# A nanobody against a VapC family toxin

The target was a type II toxin-antitoxin system VapC family toxin from Verrucomicrobiae.

Target sequence: MKVLVDSHIAVWWLDDPSRLSQRAREVIADPANEVFLSAATVWELGLKIAKGKLLMPVDFTDVLREDGFSDLPITVDHANASIHLPRHHGDPFDRLLIAQAIVDDLVLITRDAAMFEYELALLKG

Starting nanobody, numbered sequentially along the chain: QVQLVESGGGLVQAGGSLRLSCAASGRTGSIQVTGWFRQAQGKEREFVATIYYNNDRTYYTNSVKGRFTISRDDATNTVYLQMNSLKPEDTAIYYCAAEGISIDFDPYDPSDYAYWGQGTQVTVSS

In silico complex, binder last:
């Protein structure tokens, strides 16, 4: 399957995968699955690191790539889709992830209850 | 696990200098930040200084700015606190503290640090 992780799922995978649900951990660890890291997530995490609110290695993108994560760029189609989402969620980073998951037919791994109000394939993280 | 051991405390006259060391052992690669706190007799533990490992960003409490310098040596897993122009009000037990990966970290809040040393006494005589 093709899956997309949100920012908290990515951080917990780096910190302590036991904090993830058993299902999310199994899906991310399985080499038969494609696990994507969005450019939006890299940007969000980088901003939080710069503000000093998030403690994480600056090379976290490289660490995730070594764990088998694939880059997911943001396209114009992703941006356009995010603009037209129903107003269940206001955070622009999260709206962009939802749009990417819908447009690219990805299963979004998240623990954010607001994301479950959208019509997309979700896995609780 | 991470273990922290402070050293370098002692008795010094006002205007003097001391350098405290915080040596880390165990899973030191997980550490993202190390700070110093101090506790004077009858007072609560208070923030002194902190250094972020990812960019060497530093924070200091106002009363020590310009006098104290926090630094680290990644090769030896040691963080230093250089204390210059010491004053009697700097007298306290000094603790080093460290944290790993953390969401919503506040460098000034001792409850946000997972690992603590035993403390080293600094006494500044007038």
């Amino acid at each position: 399957m093709k899956v997309l992780v949100d920012s908290h799922i990515a951080v917990w995978w780096l910190d302590d995968p036991s904090r993830l649900s058993q299902r999310a951990r199994e899906v991310i660890a399985d080499p038969a699955n494609e696990v994507f890291l969005s450019a939006a997530t890299v940007w969000e995490l980088g901003l939080k690191i710069a503000k000093g609110k998030l403690l994480m290695p600056v090379d976290f993108t490289d660490v995730l790539r070594e764990d088998g994560f694939s880059d997911l760029p943001i396209t114009v189609d992703h941006a356009n889709a995010s603009i037209h989402l129903p107003r269940h969620h206001g955070d622009p980073f999260d709206r962009l992830l939802i749009a990417q998951a819908i447009v690219d037919d990805l299963v979004l791994i998240t623990r954010d209850a607001a994301m479950f109000e959208y019509e997309l394939a979700l896995l609780k993280g | 696990q991470v273990q922290l051991v402070e050293s370098g405390g002692g008795l010094v006259q006002a205007g003097g200098s001391l350098r405290l060391s915080c040596a880390a052992s165990g899973r030191t690669g997980s550490i993202q930040v190390t700070g110093w706190f101090r506790q004077a007799q009858g007072k609560e533990r208070e923030f002194v200084a902190t250094i972020y490992y990812n960019n060497d960003r530093t924070y200091y409490t106002n009363s020590v700015k310009g006098r104290f310098t926090i630094s680290r040596d990644d090769a030896t897993n040691t963080v230093y606190l250089q204390m210059n122009s010491l004053k009697p009000e700097d007298t306290a037990i000094y603790y080093c503290a460290a944290e790993g990966i953390s969401i919503d970290f506040d460098p000034y809040d001792p409850s946000d640090y997972a690992y603590w040393g035993q403390g080293t006494q600094v006494t500044v005589s007038s």

All structures and effects on binding came from computation and were not measured by experiment.

## CDR3 and CDR1 along the target loop

In the starting binder, the first parent, F105E was predicted to reduce binding sharply. F105 in CDR3 had rested against target L55 and formed a main-chain hydrogen bond with target K53, but the mutant could not be placed reliably. Glutamate can form the same bond, so the likely cost was a charge replacing the ring beside a leucine.

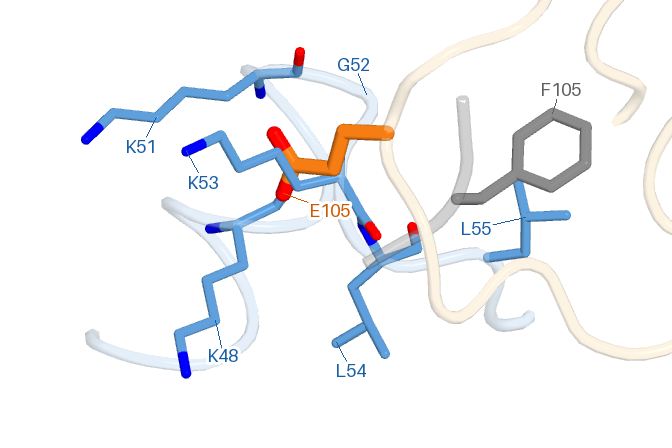
F105E overlaid on the parent's pose near target K53 and L55, with the old side chain gray, the new one orange and target residues blue. These views use one predicted model apiece and draw its polar contacts as dashes; only those that persist from model to model count as bonds in the text.

The design with Q32I, I101V, I103V and D104W was expected to bind far less avidly than the parent. Binder I101 had touched target L14, D15, M56 and P57, while I103 had met target H8, V11 and L54. No dependable pose emerged. Shortening both isoleucines may have loosened this packing, although the other mutations could have contributed.

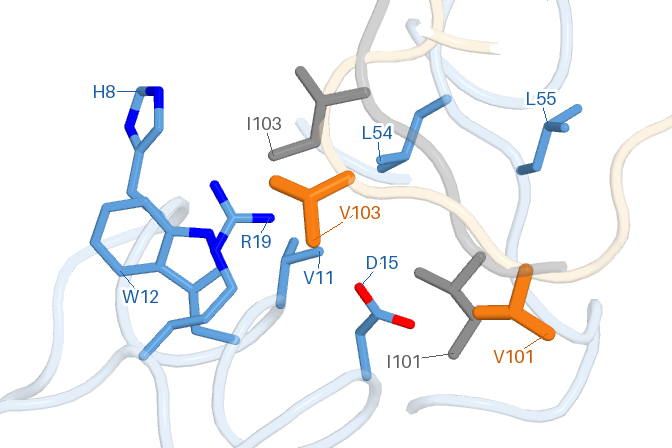
I101V and I103V with target H8, V11, D15 and L54.

When Q32L was introduced, the modelled complex was tighter, and this design became the parent. Like the glutamine before it, the CDR1 leucine lay against target L55, M56 and P57. A hydrocarbon of similar reach probably suited these nonpolar residues better than an amide did.

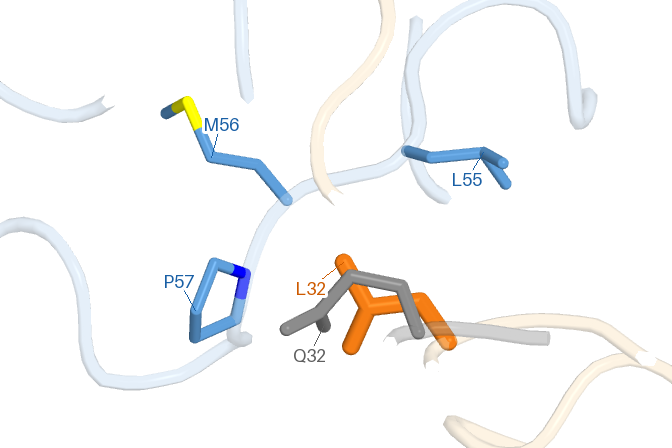
Q32L beside target L55, M56 and P57.

## CDR2 and the contacts around target L55

The binder carrying L32Q, Y52P, G100L and D104N fell far short of the parent in predicted binding. It had no well-defined position on the target. The mutations undid the favorable leucine and removed the CDR2 tyrosine that had covered target G52 and L55, though their separate costs were unresolved.

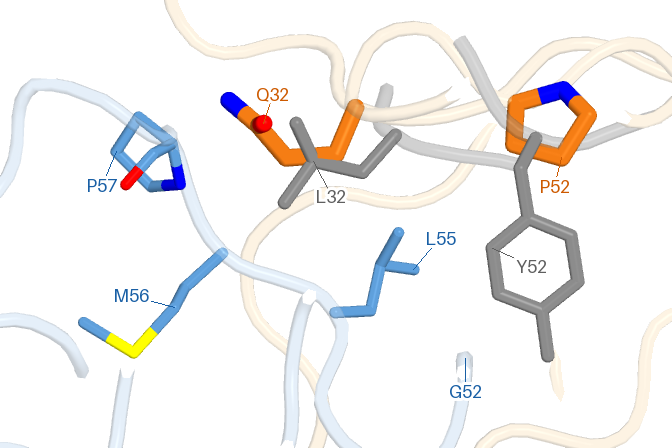
L32Q and Y52P with target G52, L55, M56 and P57.

As for Y52G alone, the prediction was much looser binding. Binder Y52 had both packed against the target loop and hydrogen-bonded to the backbone of target G52. Glycine has no side chain for either task, which plausibly explained why no convincing complex was found.

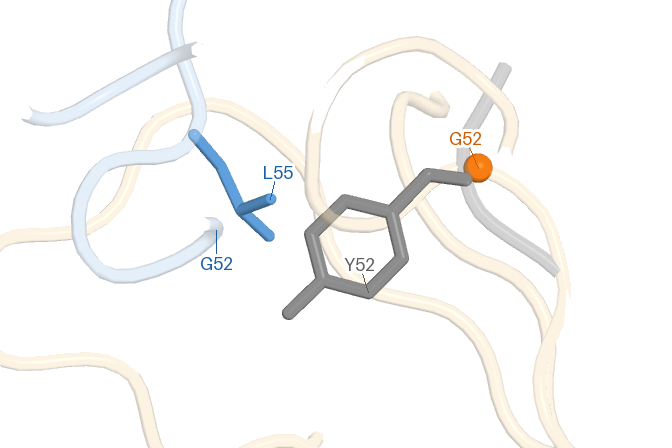
Y52G overlaid on the parent's pose beside target G52 and L55.

Together, L32G, R57N, I101K and F105N greatly reduced computed binding. Binder R57 had hydrogen-bonded to the backbone of target A50, and the other three residues had supplied nonpolar contacts along target L55 to P57. The design's placement was uncertain, perhaps because so much hydrophobic surface vanished at once.

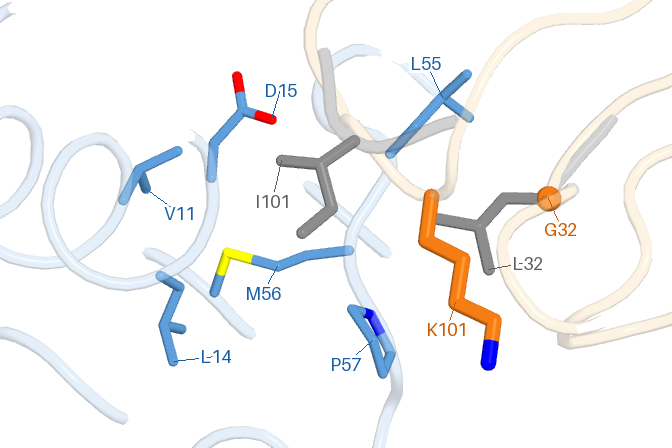
I101K and L32G overlaid on the parent's pose near target D15, L55, M56 and P57.

## Where the target's helix meets its loop

The I103N and F105W design was predicted to bind less avidly than the parent. W105 kept the hydrogen bond to target K53 and the contact with target L55, whereas N103 lost target H8 and V11, retaining only L54. This suggested a cost from the small polar residue, without excluding one from the larger ring.

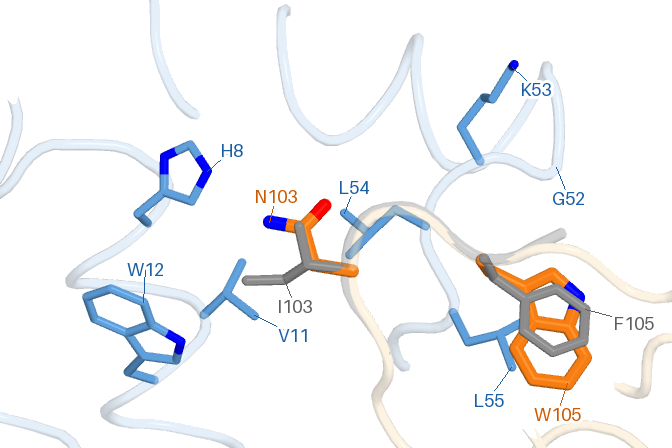
I103N and F105W with target H8, V11, K53, L54 and L55.

With I103M and D112S introduced, the predicted complex was tighter, and both mutations were carried forward. M103 kept target H8, V11 and L54 and also reached W12, although binder D104 lost its main-chain hydrogen bond to target K53. Binder position 112 made no lasting contact before or after. The longer, flexible methionine was thus the likelier cause, but it was not tested alone.

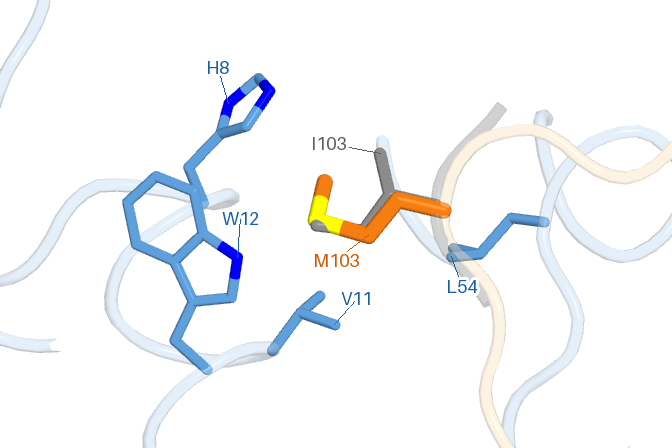
I103M among target H8, V11, W12 and L54.

A design carrying L32P, Y52K, S102P and F105S was computed to underperform the new parent by a wide margin. All four original residues had touched target L55, and no reliable pose survived their replacement. Proline lacks an amide hydrogen and constrains the chain, so it may also have disrupted the main-chain bond between binder position 102 and target L55.

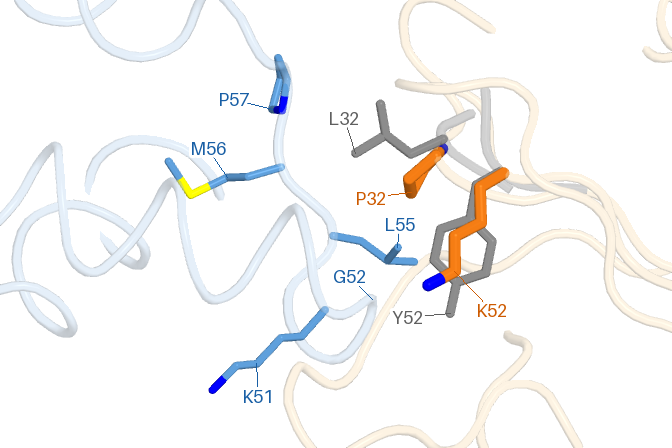
Y52K and L32P overlaid on the parent's pose near target G52, L55 and P57.

## In and around CDR1 and CDR2

For G29S, predicted binding was about the same as the parent's, and the mutation was not kept. Neither residue at this CDR1 position engaged the target steadily. A hydrogen bond in the parent, from binder N54 to the backbone of target M56, disappeared without evident cost.

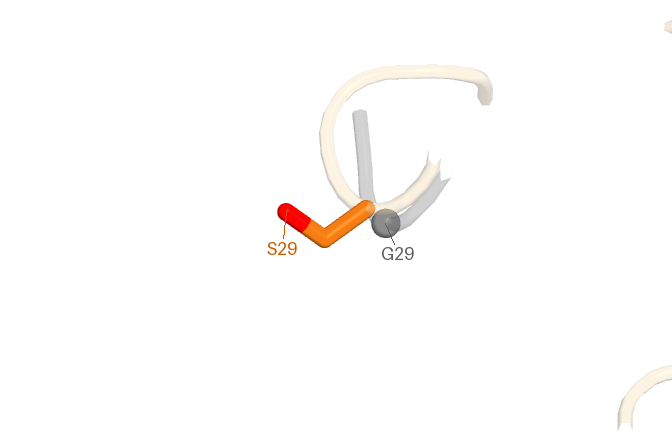
G29S, with no target residue close enough to be drawn.

In the same parent, T34S did not appreciably alter modelled binding and was also set aside. Removing the methyl group affected a position with no persistent target contact. The bond from binder N54 to target M56 was again lost, suggesting that it contributed little.

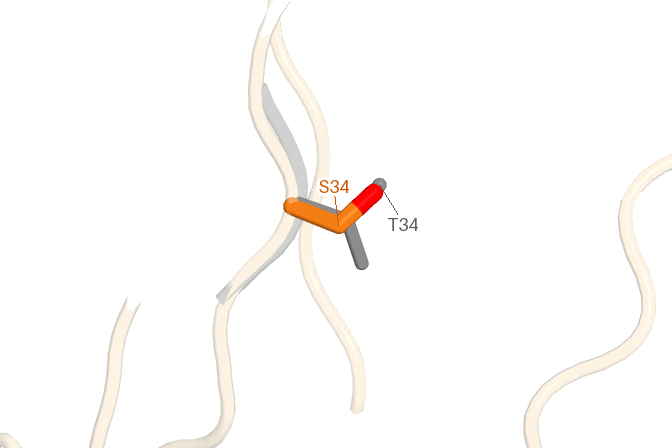
T34S, with no target residue within drawing range.

The design combining Y52F, N54Q, Y59H and S102G was expected to bind much less avidly than the parent. F52, lacking the hydroxyl, still touched target L55 but lost both the hydrogen bond and the packing with target G52. G102 kept only its main-chain bond, H59 lost a glancing contact with target K51, and binder R57 released target A50. Q54 preserved the asparagine's contacts, and binder D104 regained its bond to target K53. The tyrosine hydroxyl may therefore have mattered, though it was one loss among several.

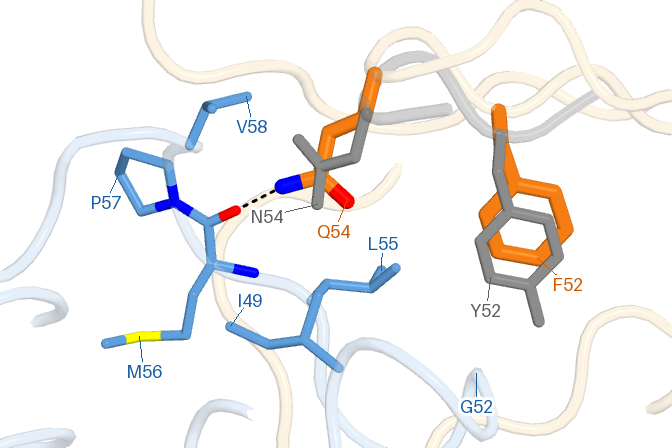
N54Q and Y52F with target G52, L55, M56 and V58.

When L32V was introduced, the computed complex was far weaker. Valine still met target L55 and M56 but no longer reached P57. Elsewhere, binder N54 lost its bond to target M56, while D104 recovered its bond to target K53. Since both side chains are nonpolar, leucine's length and shape seemed to count as well as its hydrophobicity.

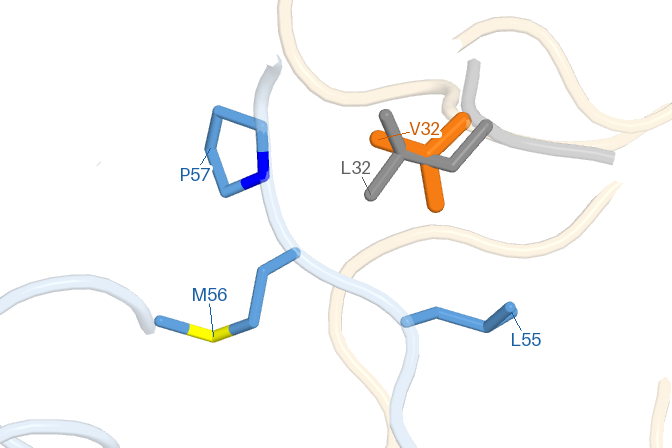
L32V beside target L55, M56 and P57.

## CDR3 beside target K53 and L55

The binder bearing G100N and D104T underperformed the parent in predicted binding. Before and after, position 100 only grazed target L55 and position 104 only grazed target K53, so the contacts did not explain the decline.

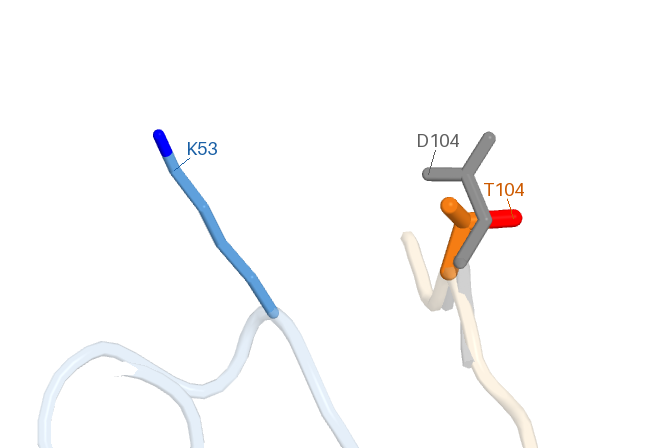
D104T beside target K53.

As for Y108E, the design was predicted to bind much like the parent, which was retained. Neither residue held a steady target contact, consistent with this CDR3 position tolerating a charge in place of a ring.

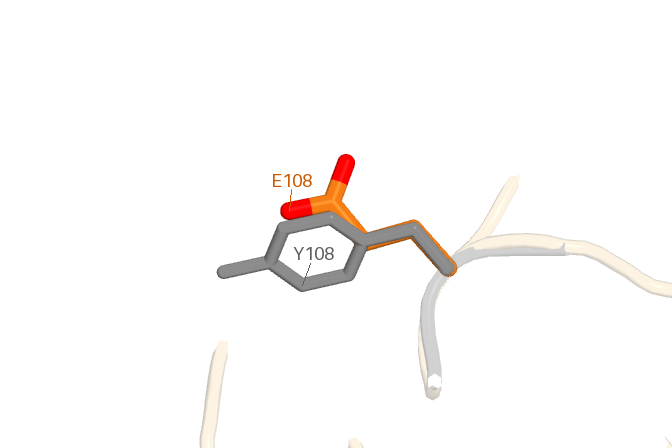
Y108E, with no target residue near enough to appear.

In combination, G29S, T34S, E99Q and S102L boosted predicted binding and gave a new parent. The two new serines made no regular target contact and had each been neutral alone. Q99 lay against target L55 as glutamate had, possibly benefiting from the absence of a charge beside that leucine. L102 kept the main-chain bond to target L55 but not the serine's packing, while binder N54 and I101 lost their respective bond and packing with target M56. The contacts offered no clear explanation, and no single mutation could be credited.

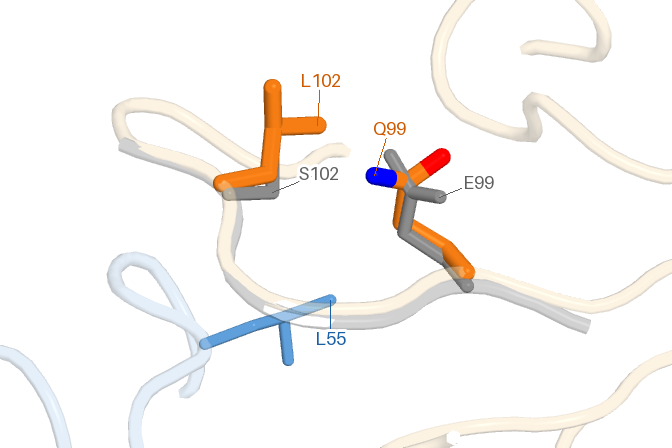
S102L and E99Q beside target L55.

The D104Q design was expected to bind about as well as this parent and was not adopted. The main-chain bond from binder D104 to target K53, present again in the parent, gave way to a marginal contact, and binder M103 lost its packing with target L54. Neither interaction appeared essential here.

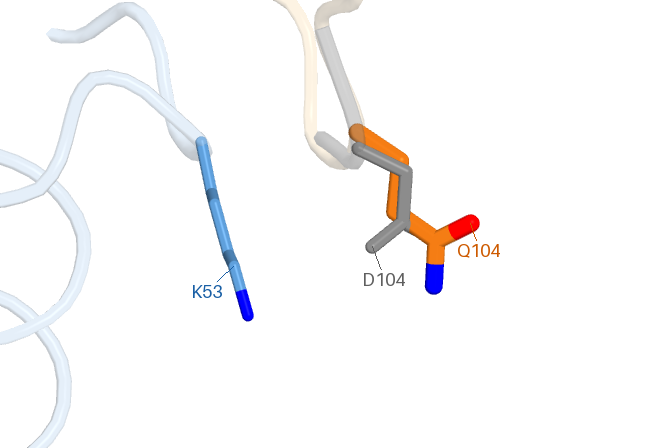
D104Q beside target K53.

When Y52L, G100D, D104L and F105S were introduced, the modelled complex was much weaker. No trustworthy pose was found. The design lacked both aromatic residues that had lain against target L55, a plausible cause given the earlier single mutations, although the other two changes may have added to it.

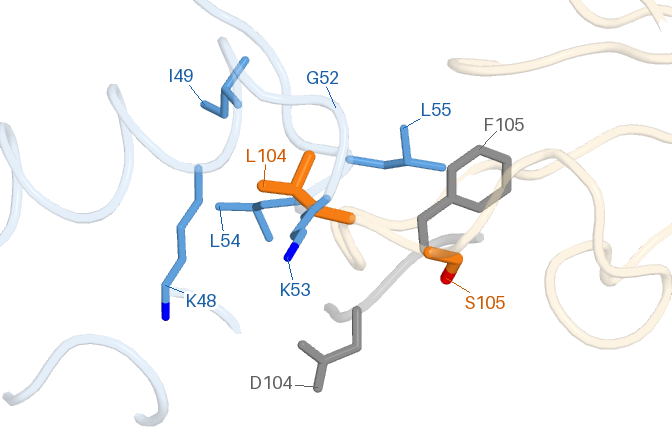
D104L and F105S overlaid on the parent's pose near target K53, L54 and L55.

## The interface as a whole

The best design carried G29S, Q32L, T34S, E99Q, S102L, I103M and D112S. Its predicted binding was far better than that of the starting nanobody, and its interface was modelled with moderate confidence.

Final sequence: QVQLVESGGGLVQAGGSLRLSCAASGRTSSILVSGWFRQAQGKEREFVATIYYNNDRTYYTNSVKGRFTISRDDATNTVYLQMNSLKPEDTAIYYCAAQGILMDFDPYDPSSYAYWGQGTQVTVSS

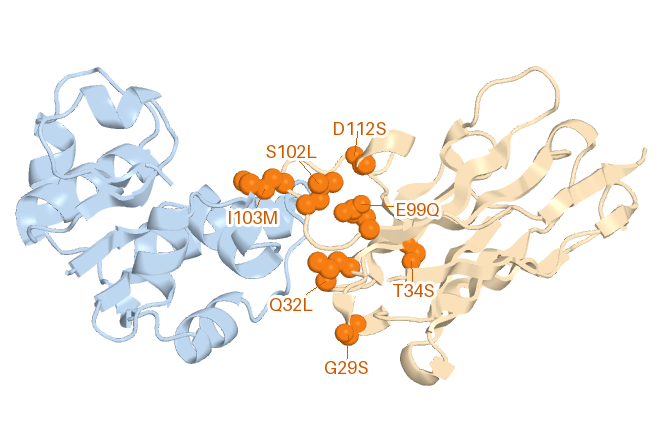
The final complex, with the target pale blue, the binder pale orange and side chains that differ from the start as orange spheres.

The predictions favored a binder that surrounded target L55, here with L32, V33, Y52, Q99 and F105, while hydrogen-bonding to the nearby target backbone. Those bonds joined binder Y52 to target G52, R57 to target A50, the main chain of 102 to target L55, and those of 104 and 105 to target K53.

The clearest preferences in the binder were a leucine at 32 that reached target P57, tyrosine at 52 and a nonpolar ring at 105. Combined mutations gave weaker support for sizeable hydrophobic residues facing the target helix, isoleucine at 101 and methionine at 103, and for glutamine at 99 together with leucine at 102. Binder positions 29, 34, 104 and 108 tolerated the single mutations tried. The predictions argued against shortening the nonpolar contact residues, replacing them with polar or charged ones and, less certainly, placing proline at the interface.